# Changing a nanobody against MprA

The target is the response regulator MprA from Tautonia.

Target sequence: MAPRLLIVEDDFTLSEVWRTVFSARGWEVSVASSVAEGLARLDPAPDYLILDLQLPDGAGEAVLRRVRDSGLKTRVAVTTGSDDASRLAALEPEALFRKPVDVVDVWRLGSLSEAG

Starting nanobody, numbered sequentially like the target: QVQLQESGGGLVQAGGSLRLSCAASGGEISFFNLAWFRQAPGKAREFAAGIKRRGGSTDYEDSVKGRFTISRDNAKNTMYLQMNSLKPEDTAVYYCAAASDFFDLDITDPENMQYWGKGTQVTVSS

Structure prediction before any mutation:
Amino acid sequence: MAPRLLIVEDDFTLSEVWRTVFSARGWEVSVASSVAEGLARLDPAPDYLILDLQLPDGAGEAVLRRVRDSGLKTRVAVTTGSDDASRLAALEPEALFRKPVDVVDVWRLGSLSEAG
Amino acid sequence: QVQLQESGGGLVQAGGSLRLSCAASGGEISFFNLAWFRQAPGKAREFAAGIKRRGGSTDYEDSVKGRFTISRDNAKNTMYLQMNSLKPEDTAVYYCAAASDFFDLDITDPENMQYWGKGTQVTVSS
């Protein structure tokens, strides 16, 4: 079965880079542009989540907390402009990308997706 | 973005010890699974030691178990490989490598690594 990816990102250009890379690899990709929309798309649970911590309707951390509180097995990568690595590590994401997100890193991550 | 630089290689007699360091910049090693790979002359690059981001569990190639110890110091953004009881067959270029934990991939496979150092030569004389 194709892996399911949820992208929660309000920057349309960046979200389309993520979508393009993973859709080209056969993933089922869904995009949300707000905390509220991200929360709504956690059912059915995605296998993977790429989550911007700065969203127009609040802090993206709320989506990650919902994933953990709901017991979902979703693996989470966060994107952020924040420099507080200790605070971000305490959120226990599987990965963190500091903005600006390098297109090369997106492509490398997409290439690794084929191993799973 | 993330850059890795090895140091601590050199020439050592059999039975001796070396400690390799891998300093990271452009990112925090606390977000990565980390590994050392080595490449002997004329051979493929092979896994030597790894340390997982979560739980800190370690894994070693069979021929180095009990002699090599991998560790990380997140405050110094540096990974280490302590190499004791060195043998001539340990002669190789040693590479540090890092991969995110996003896909939970096997860290013993070099194809799963995202970032690589340039390598440091270790030569063990008989």
């Amino acid at each position: 079965m194709a892996p399911r990816l949820l992208i929660v990102e309000d920057d349309f250009t960046l979200s389309e880079v993520w979508r393009t890379v993973f859709s080209a690899r056969g993933w089922e990709v869904s995009v949300a542009s707000s905390v509220a929309e991200g929360l709504a798309r956690l059912d059915p649970a995605p296998d993977y989540l790429i989550l911007d911590l700065q969203l127009p309707d609040g802090a993206g951390e709320a989506v990650l907390r919902r994933v953990r509180d709901s017991g979902l097995k979703t693996r989470v990568a966060v994107t952020t402009g924040s420099d507080d690595a200790s605070r971000l590590a305490a959120l226990e994401p599987e990965a963190l990308f500091r903005k600006p997100v390098d297109v090369v890193d997106v492509w490398r991550l997409g290439s690794l997706s084929e191993a799973g | 973005q993330v850059q890795l630089q090895e140091s601590g290689g050199g020439l050592v007699q059999a039975g001796g010890s070396l400690r390799l360091s891998c300093a990271a910049s452009g990112g925090e090693i606390s977000f990565f699974n980390l590994a050392w790979f080595r490449q002997a002359p004329g051979k493929a690059r092979e896994f030597a030691a790894g340390i997982k981001r979560r739980g800190g569990s370690t894994d070693y190639e069979d021929s180095v178990k009990g002699r090599f110890t991998i560790s990380r110091d997140n405050a110094k953004n540096t990974m280490y490989l302590q190499m004791n009881s060195l043998k001539p067959e340990d002669t190789a270029v040693y590479y540090c490598a890092a991969a995110s934990d996003f896909f939970d991939l096997d860290i013993t496979d070099p194809e799963n690594m995202q970032y690589w150092g340039k390598g440091t030569q270790v030569t063990v004389s008989s």

All structures and outcomes here are computational predictions, and none comes from an assay.

## Step 1: S100Y

With S100Y in place, the binder is predicted to underperform the reference, initially the starting design. S100, in CDR3, only grazes the target's A95 and L109. The tyrosine variant has no dependable pose, which suggests too little room for a ring. Serine stays.

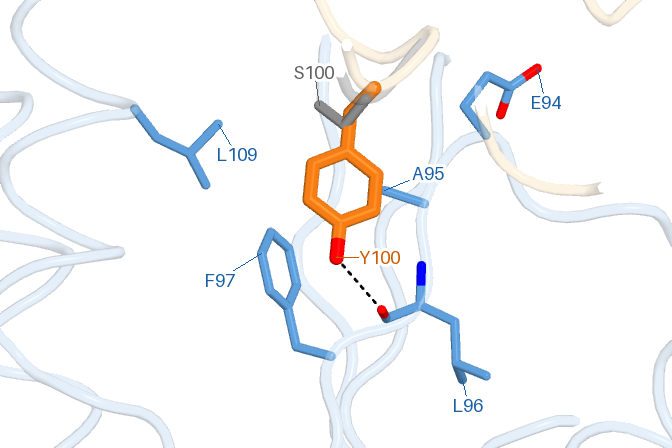
S100Y near target E94, A95, L96, F97 and L109, with the old side chain gray, the new one orange and target residues blue. These views use one predicted model apiece and draw its polar contacts as dashes; some don't hold up in repeat predictions, and the text doesn't count them.

## Step 2: F31E

When F31E is modeled, the complex is greatly destabilized. F31, in CDR1, rests against target L88, A89 and L96. Glutamate cannot be placed reliably, plausibly because this nonpolar patch offers nothing to offset burying a charge. The change is dropped.

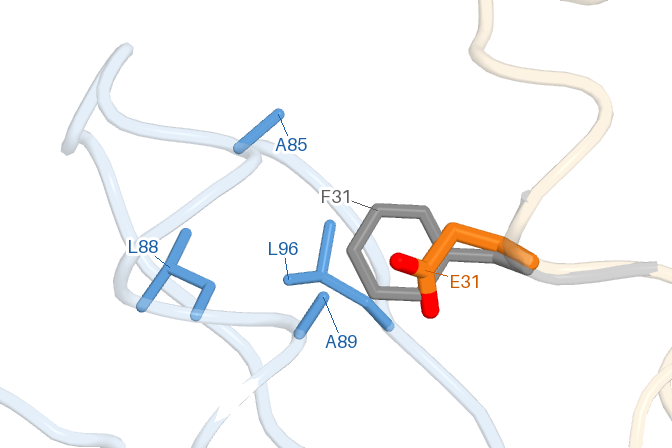
F31E, laid onto the reference pose, with target A85, L88, A89 and L96.

## Step 3: F102N

F102N reads as a large loss for predicted binding. In CDR3, F102 lies against target Y48, I50, R75, V76, A77 and L109, mostly strand residues, while its backbone hydrogen-bonds to R75. Small, polar asparagine probably cannot fill this largely hydrophobic site, and no convincing pose emerges. F102 stays.

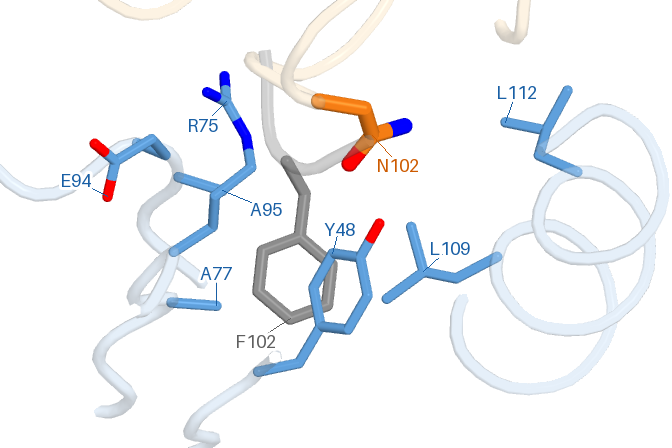
F102N, laid onto the reference pose, with target Y48, R75, A77 and L109 among the residues drawn.

## Step 4: F31H

If the binder takes on F31H, its engagement is expected to be severely impaired. Histidine keeps a ring, but a smaller, more polar one, and the pose becomes uncertain. Target L88, A89 and L96 seem to need more nonpolar surface, so the reference stands.

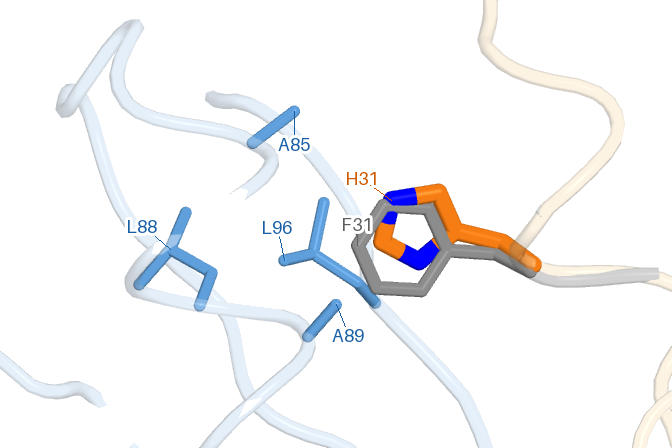
F31H, laid onto the reference pose, with target A85, L88, A89 and L96.

## Step 5: F102W

F102W against the reference: far weaker in the prediction, and discarded. Tryptophan is hydrophobic, yet like asparagine it yields no trustworthy pose. The site around target Y48, I50 and A77 apparently selects for size and shape too.

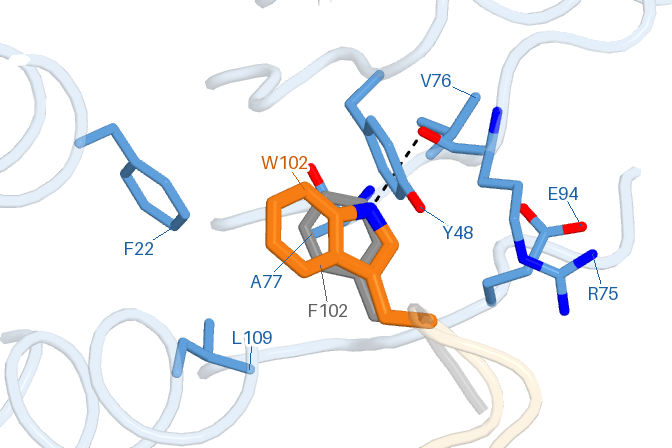
F102W among target F22, Y48, R75, V76, A77, E94 and L109.

## Step 6: F32L

The change under evaluation is F32L, and the result is a predicted tighter binder, which becomes the reference. Neither side chain at this CDR1 position touches the target steadily, so contacts do not explain the gain. An effect on the loop carrying F31 is conceivable.

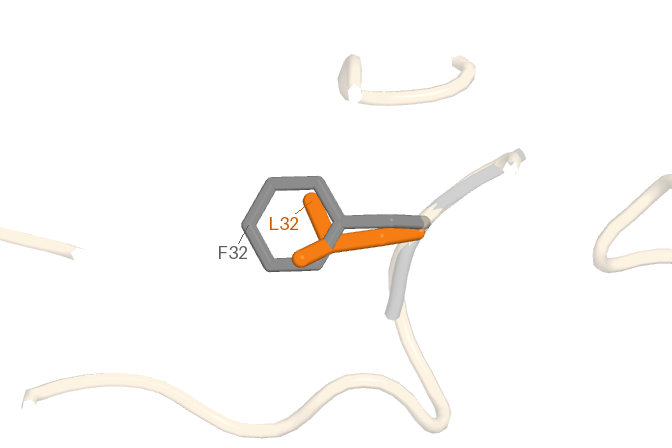
F32L, with no target residue close enough to draw.

## Step 7: F31A

With F31A in place, the modeled binder falls far behind the reference. F31 now contacts target A85, A89, P93 and L96, whereas alanine leaves the pose unresolved. A nonpolar methyl group is presumably too small to cover this patch. Phenylalanine remains.

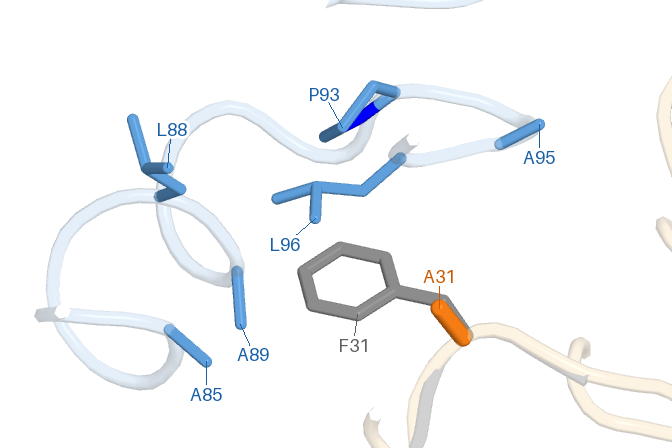
F31A, laid onto the reference pose, with target A85, L88, A89, P93, A95 and L96.

## Step 8: S100T

When S100T is modeled, the complex is stabilized, and the change is kept. Serine only skims target A95 and L109, while threonine packs against the strand residues A95 and F97. The neighboring binder residue D101 gains packing and a backbone-to-backbone hydrogen bond with target E94, although binder E28 loses contact with target A85. One added methyl group seems to fill a space too small for tyrosine.

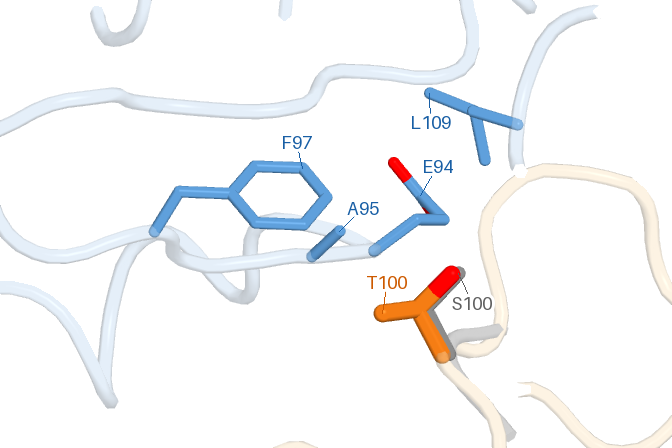
S100T beside target E94, A95, F97 and L109.

## Step 9: A99K

A99K counts as a gain for predicted binding and joins the reference. Neither alanine nor lysine at this CDR3 position makes a lasting target contact, and binder Q114 loses its packing against target R108. The contacts leave the improvement unexplained.

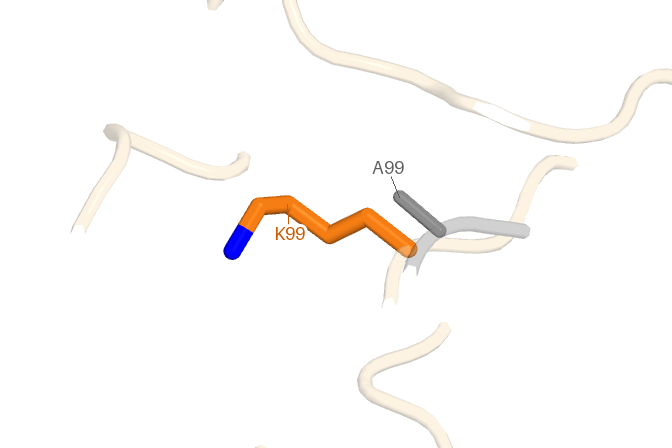
A99K, with no target residue close enough to draw.

## Step 10: G27T/Q114L

If the binder takes on G27T/Q114L, its engagement is expected to be enhanced, and both changes carry forward. In CDR1, G27 brushes target R98, and threonine brushes L96 as well. In CDR3, Q114 packs against target L112, whereas leucine also reaches F97 and R108. Meanwhile, binder R54 loses its hydrogen bond to the target's E92 backbone, and T100 loses contact with F97.

Leucine plausibly suits these nonpolar neighbors, including the aliphatic stem of arginine. Because the changes arrive together, neither can be given the credit.

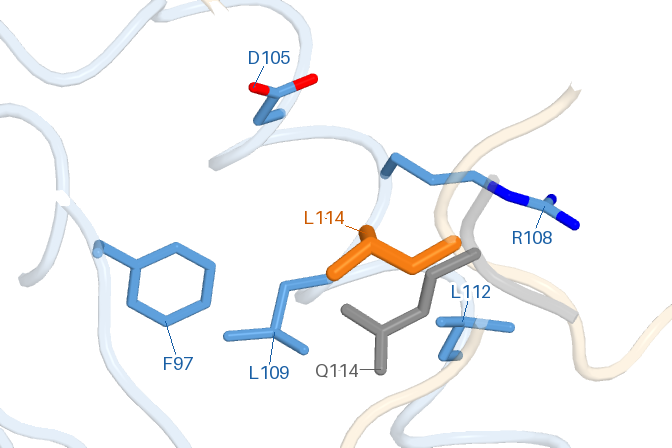
Q114L among target F97, D105, R108, L109 and L112.

## Step 11: F31Y

F31Y against the reference: about equivalent in the prediction, so phenylalanine stays. Tyrosine retains packing on target P93 and L96 but loses A85, and the backbone hydrogen bonds from binder E111 and M113 to target R108 also disappear. Keeping the six-membered ring may explain why this change is tolerated when glutamate, histidine and alanine are not.

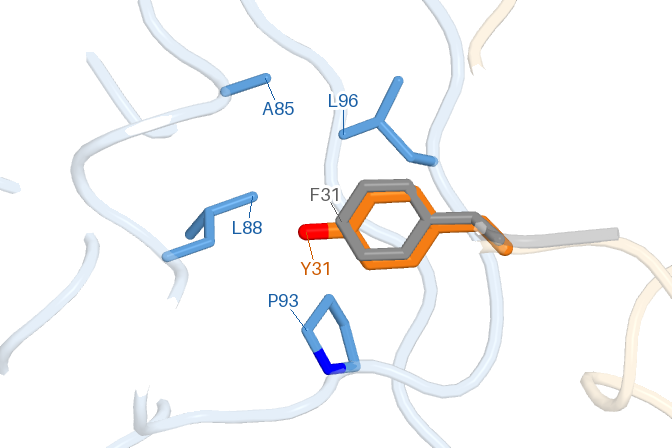
F31Y beside target A85, L88, P93 and L96.

## Step 12: F31E

Evaluated on the current reference, F31E gives a much looser predicted binder and is again dropped. The ring that covers target A85, P93 and L96 is gone, and no reliable pose is found. Gains elsewhere apparently cannot make up for a charge on this patch.

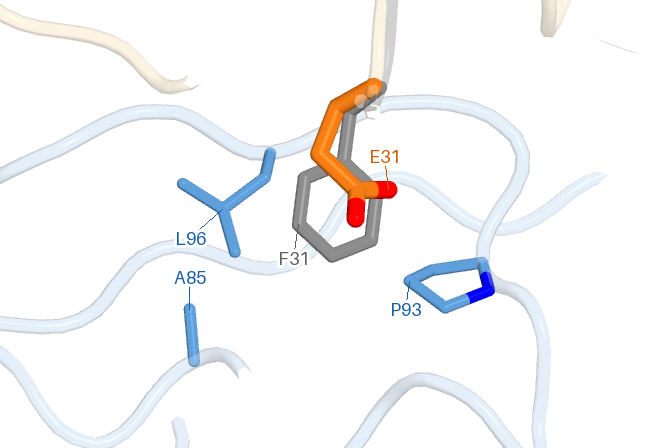
F31E, laid onto the reference pose, with target A85, P93 and L96.

## Step 13: E28D

With E28D in place, the binder is predicted to roughly match the reference, which is retained. E28, in CDR1, now packs against target R98 and forms a salt bridge with it. The shorter aspartate merely grazes A85 and R98, while binder R54 regains its hydrogen bond to the target's E92 backbone. Either that compensates, or the salt bridge contributes little.

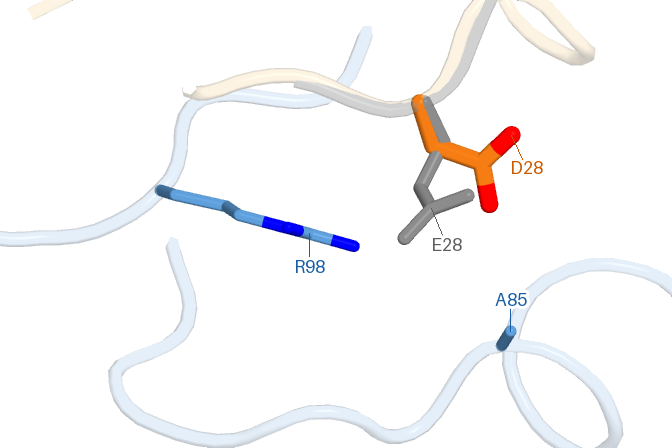
E28D near target A85 and R98.

## Step 14: T100I

When T100I is modeled, the complex is destabilized, so threonine stays. T100 packs against target A95 alone, and isoleucine adds F97 and L109, so the extra contacts do not account for the outcome. Taken with tyrosine, the result suggests that larger side chains crowd this spot, or that threonine's hydroxyl matters.

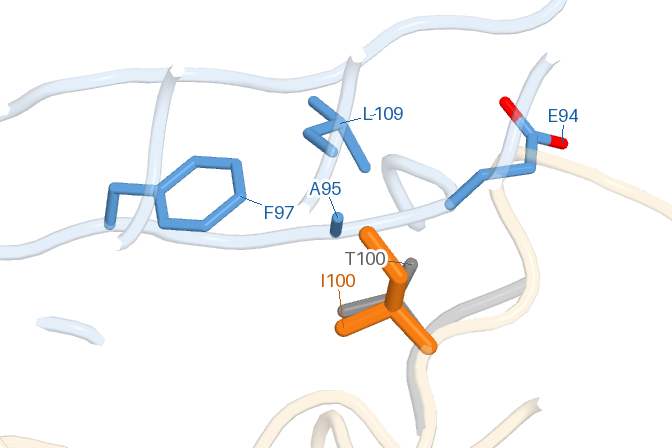
T100I beside target E94, A95, F97 and L109.

## Step 15: L114G

L114G amounts to a large loss for predicted binding and is rejected. Leucine's packing against target F97, R108 and L112 vanishes. Glycine makes a backbone hydrogen bond to R108, but binder E111 and M113 lose theirs. Since F31Y sheds those same bonds harmlessly, the missing side chain, perhaps with added loop flexibility, is the likelier cause.

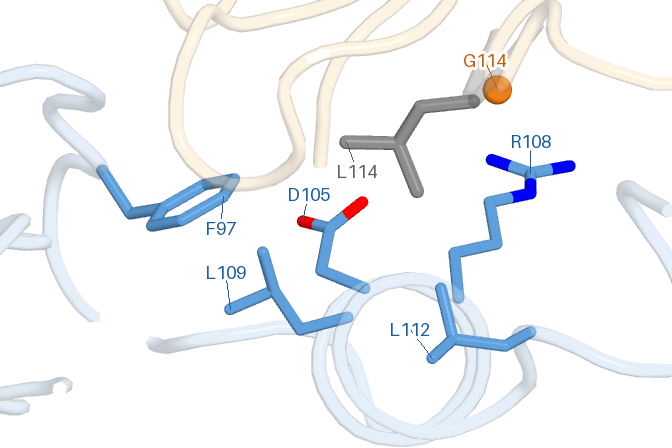
L114G among target F97, D105, R108, L109 and L112.

## Step 16: D101P

If the binder takes on D101P, its engagement is expected to be badly impaired. D101, in CDR3, hydrogen-bonds through its backbone to target R75 and to the backbone of E94, against which it also packs. Proline lacks an amide hydrogen and restricts the backbone, either of which could explain why no credible pose results. Aspartate remains.

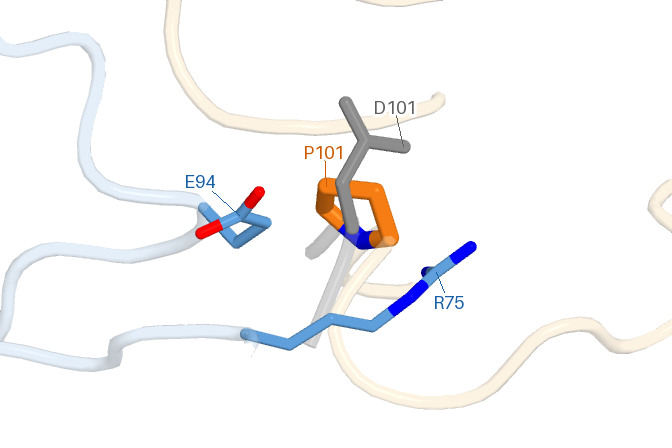
D101P with target R75 and E94.

## Step 17: E28T

E28T against the reference: about equivalent in the prediction, and not adopted. Threonine gives up the salt bridge to target R98 and only lightly touches L96 and R98. Together with E28D, this suggests that the salt bridge is dispensable, as exposed ion pairs often are.

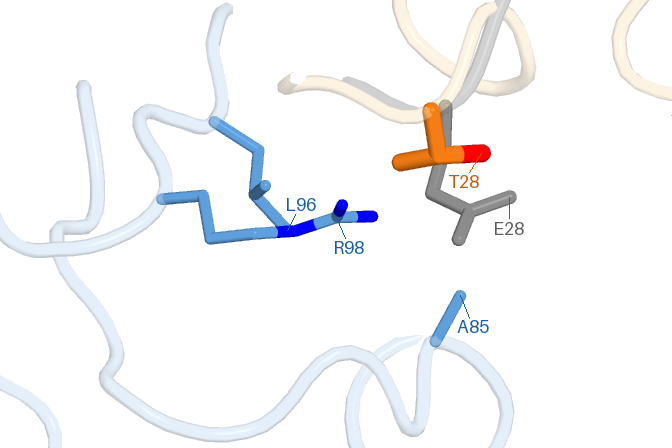
E28T near target A85, L96 and R98.

## What the target wants

The best design is the reference from step 10, carrying G27T/F32L/A99K/S100T/Q114L. It has a confidently modeled interface and is predicted to bind far better than the starting design.

Final sequence: QVQLQESGGGLVQAGGSLRLSCAASGTEISFLNLAWFRQAPGKAREFAAGIKRRGGSTDYEDSVKGRFTISRDNAKNTMYLQMNSLKPEDTAVYYCAAKTDFFDLDITDPENMLYWGKGTQVTVSS

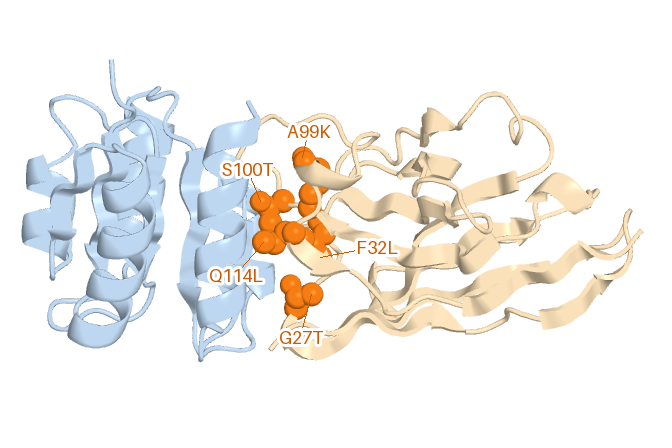
The final complex, with the target pale blue, the binder pale orange and side chains that differ from the start as orange spheres.

The predictions favor well-fitted nonpolar side chains at three binder positions. Position 31 needs phenylalanine or tyrosine over target P93 and L96. Position 102 favors phenylalanine in the site around target Y48, I50, A77 and L109. Position 114 does well with leucine against target F97, R108 and L112. Binder F103, against target F22, W27 and Y48, and L105, against target L112 and A115, extend this nonpolar surface, although neither is varied here.

Between these anchors, the models prefer compact threonine at 100 and a backbone at 101 that can hydrogen-bond to target R75 and E94. They also favor L32 and K99, for reasons that contacts do not reveal, while position 28 accepts glutamate, aspartate or threonine. By the same predictions, a design should avoid small or charged residues and histidine at 31, asparagine or tryptophan at 102, bulk at 100, proline at 101 and glycine at 114.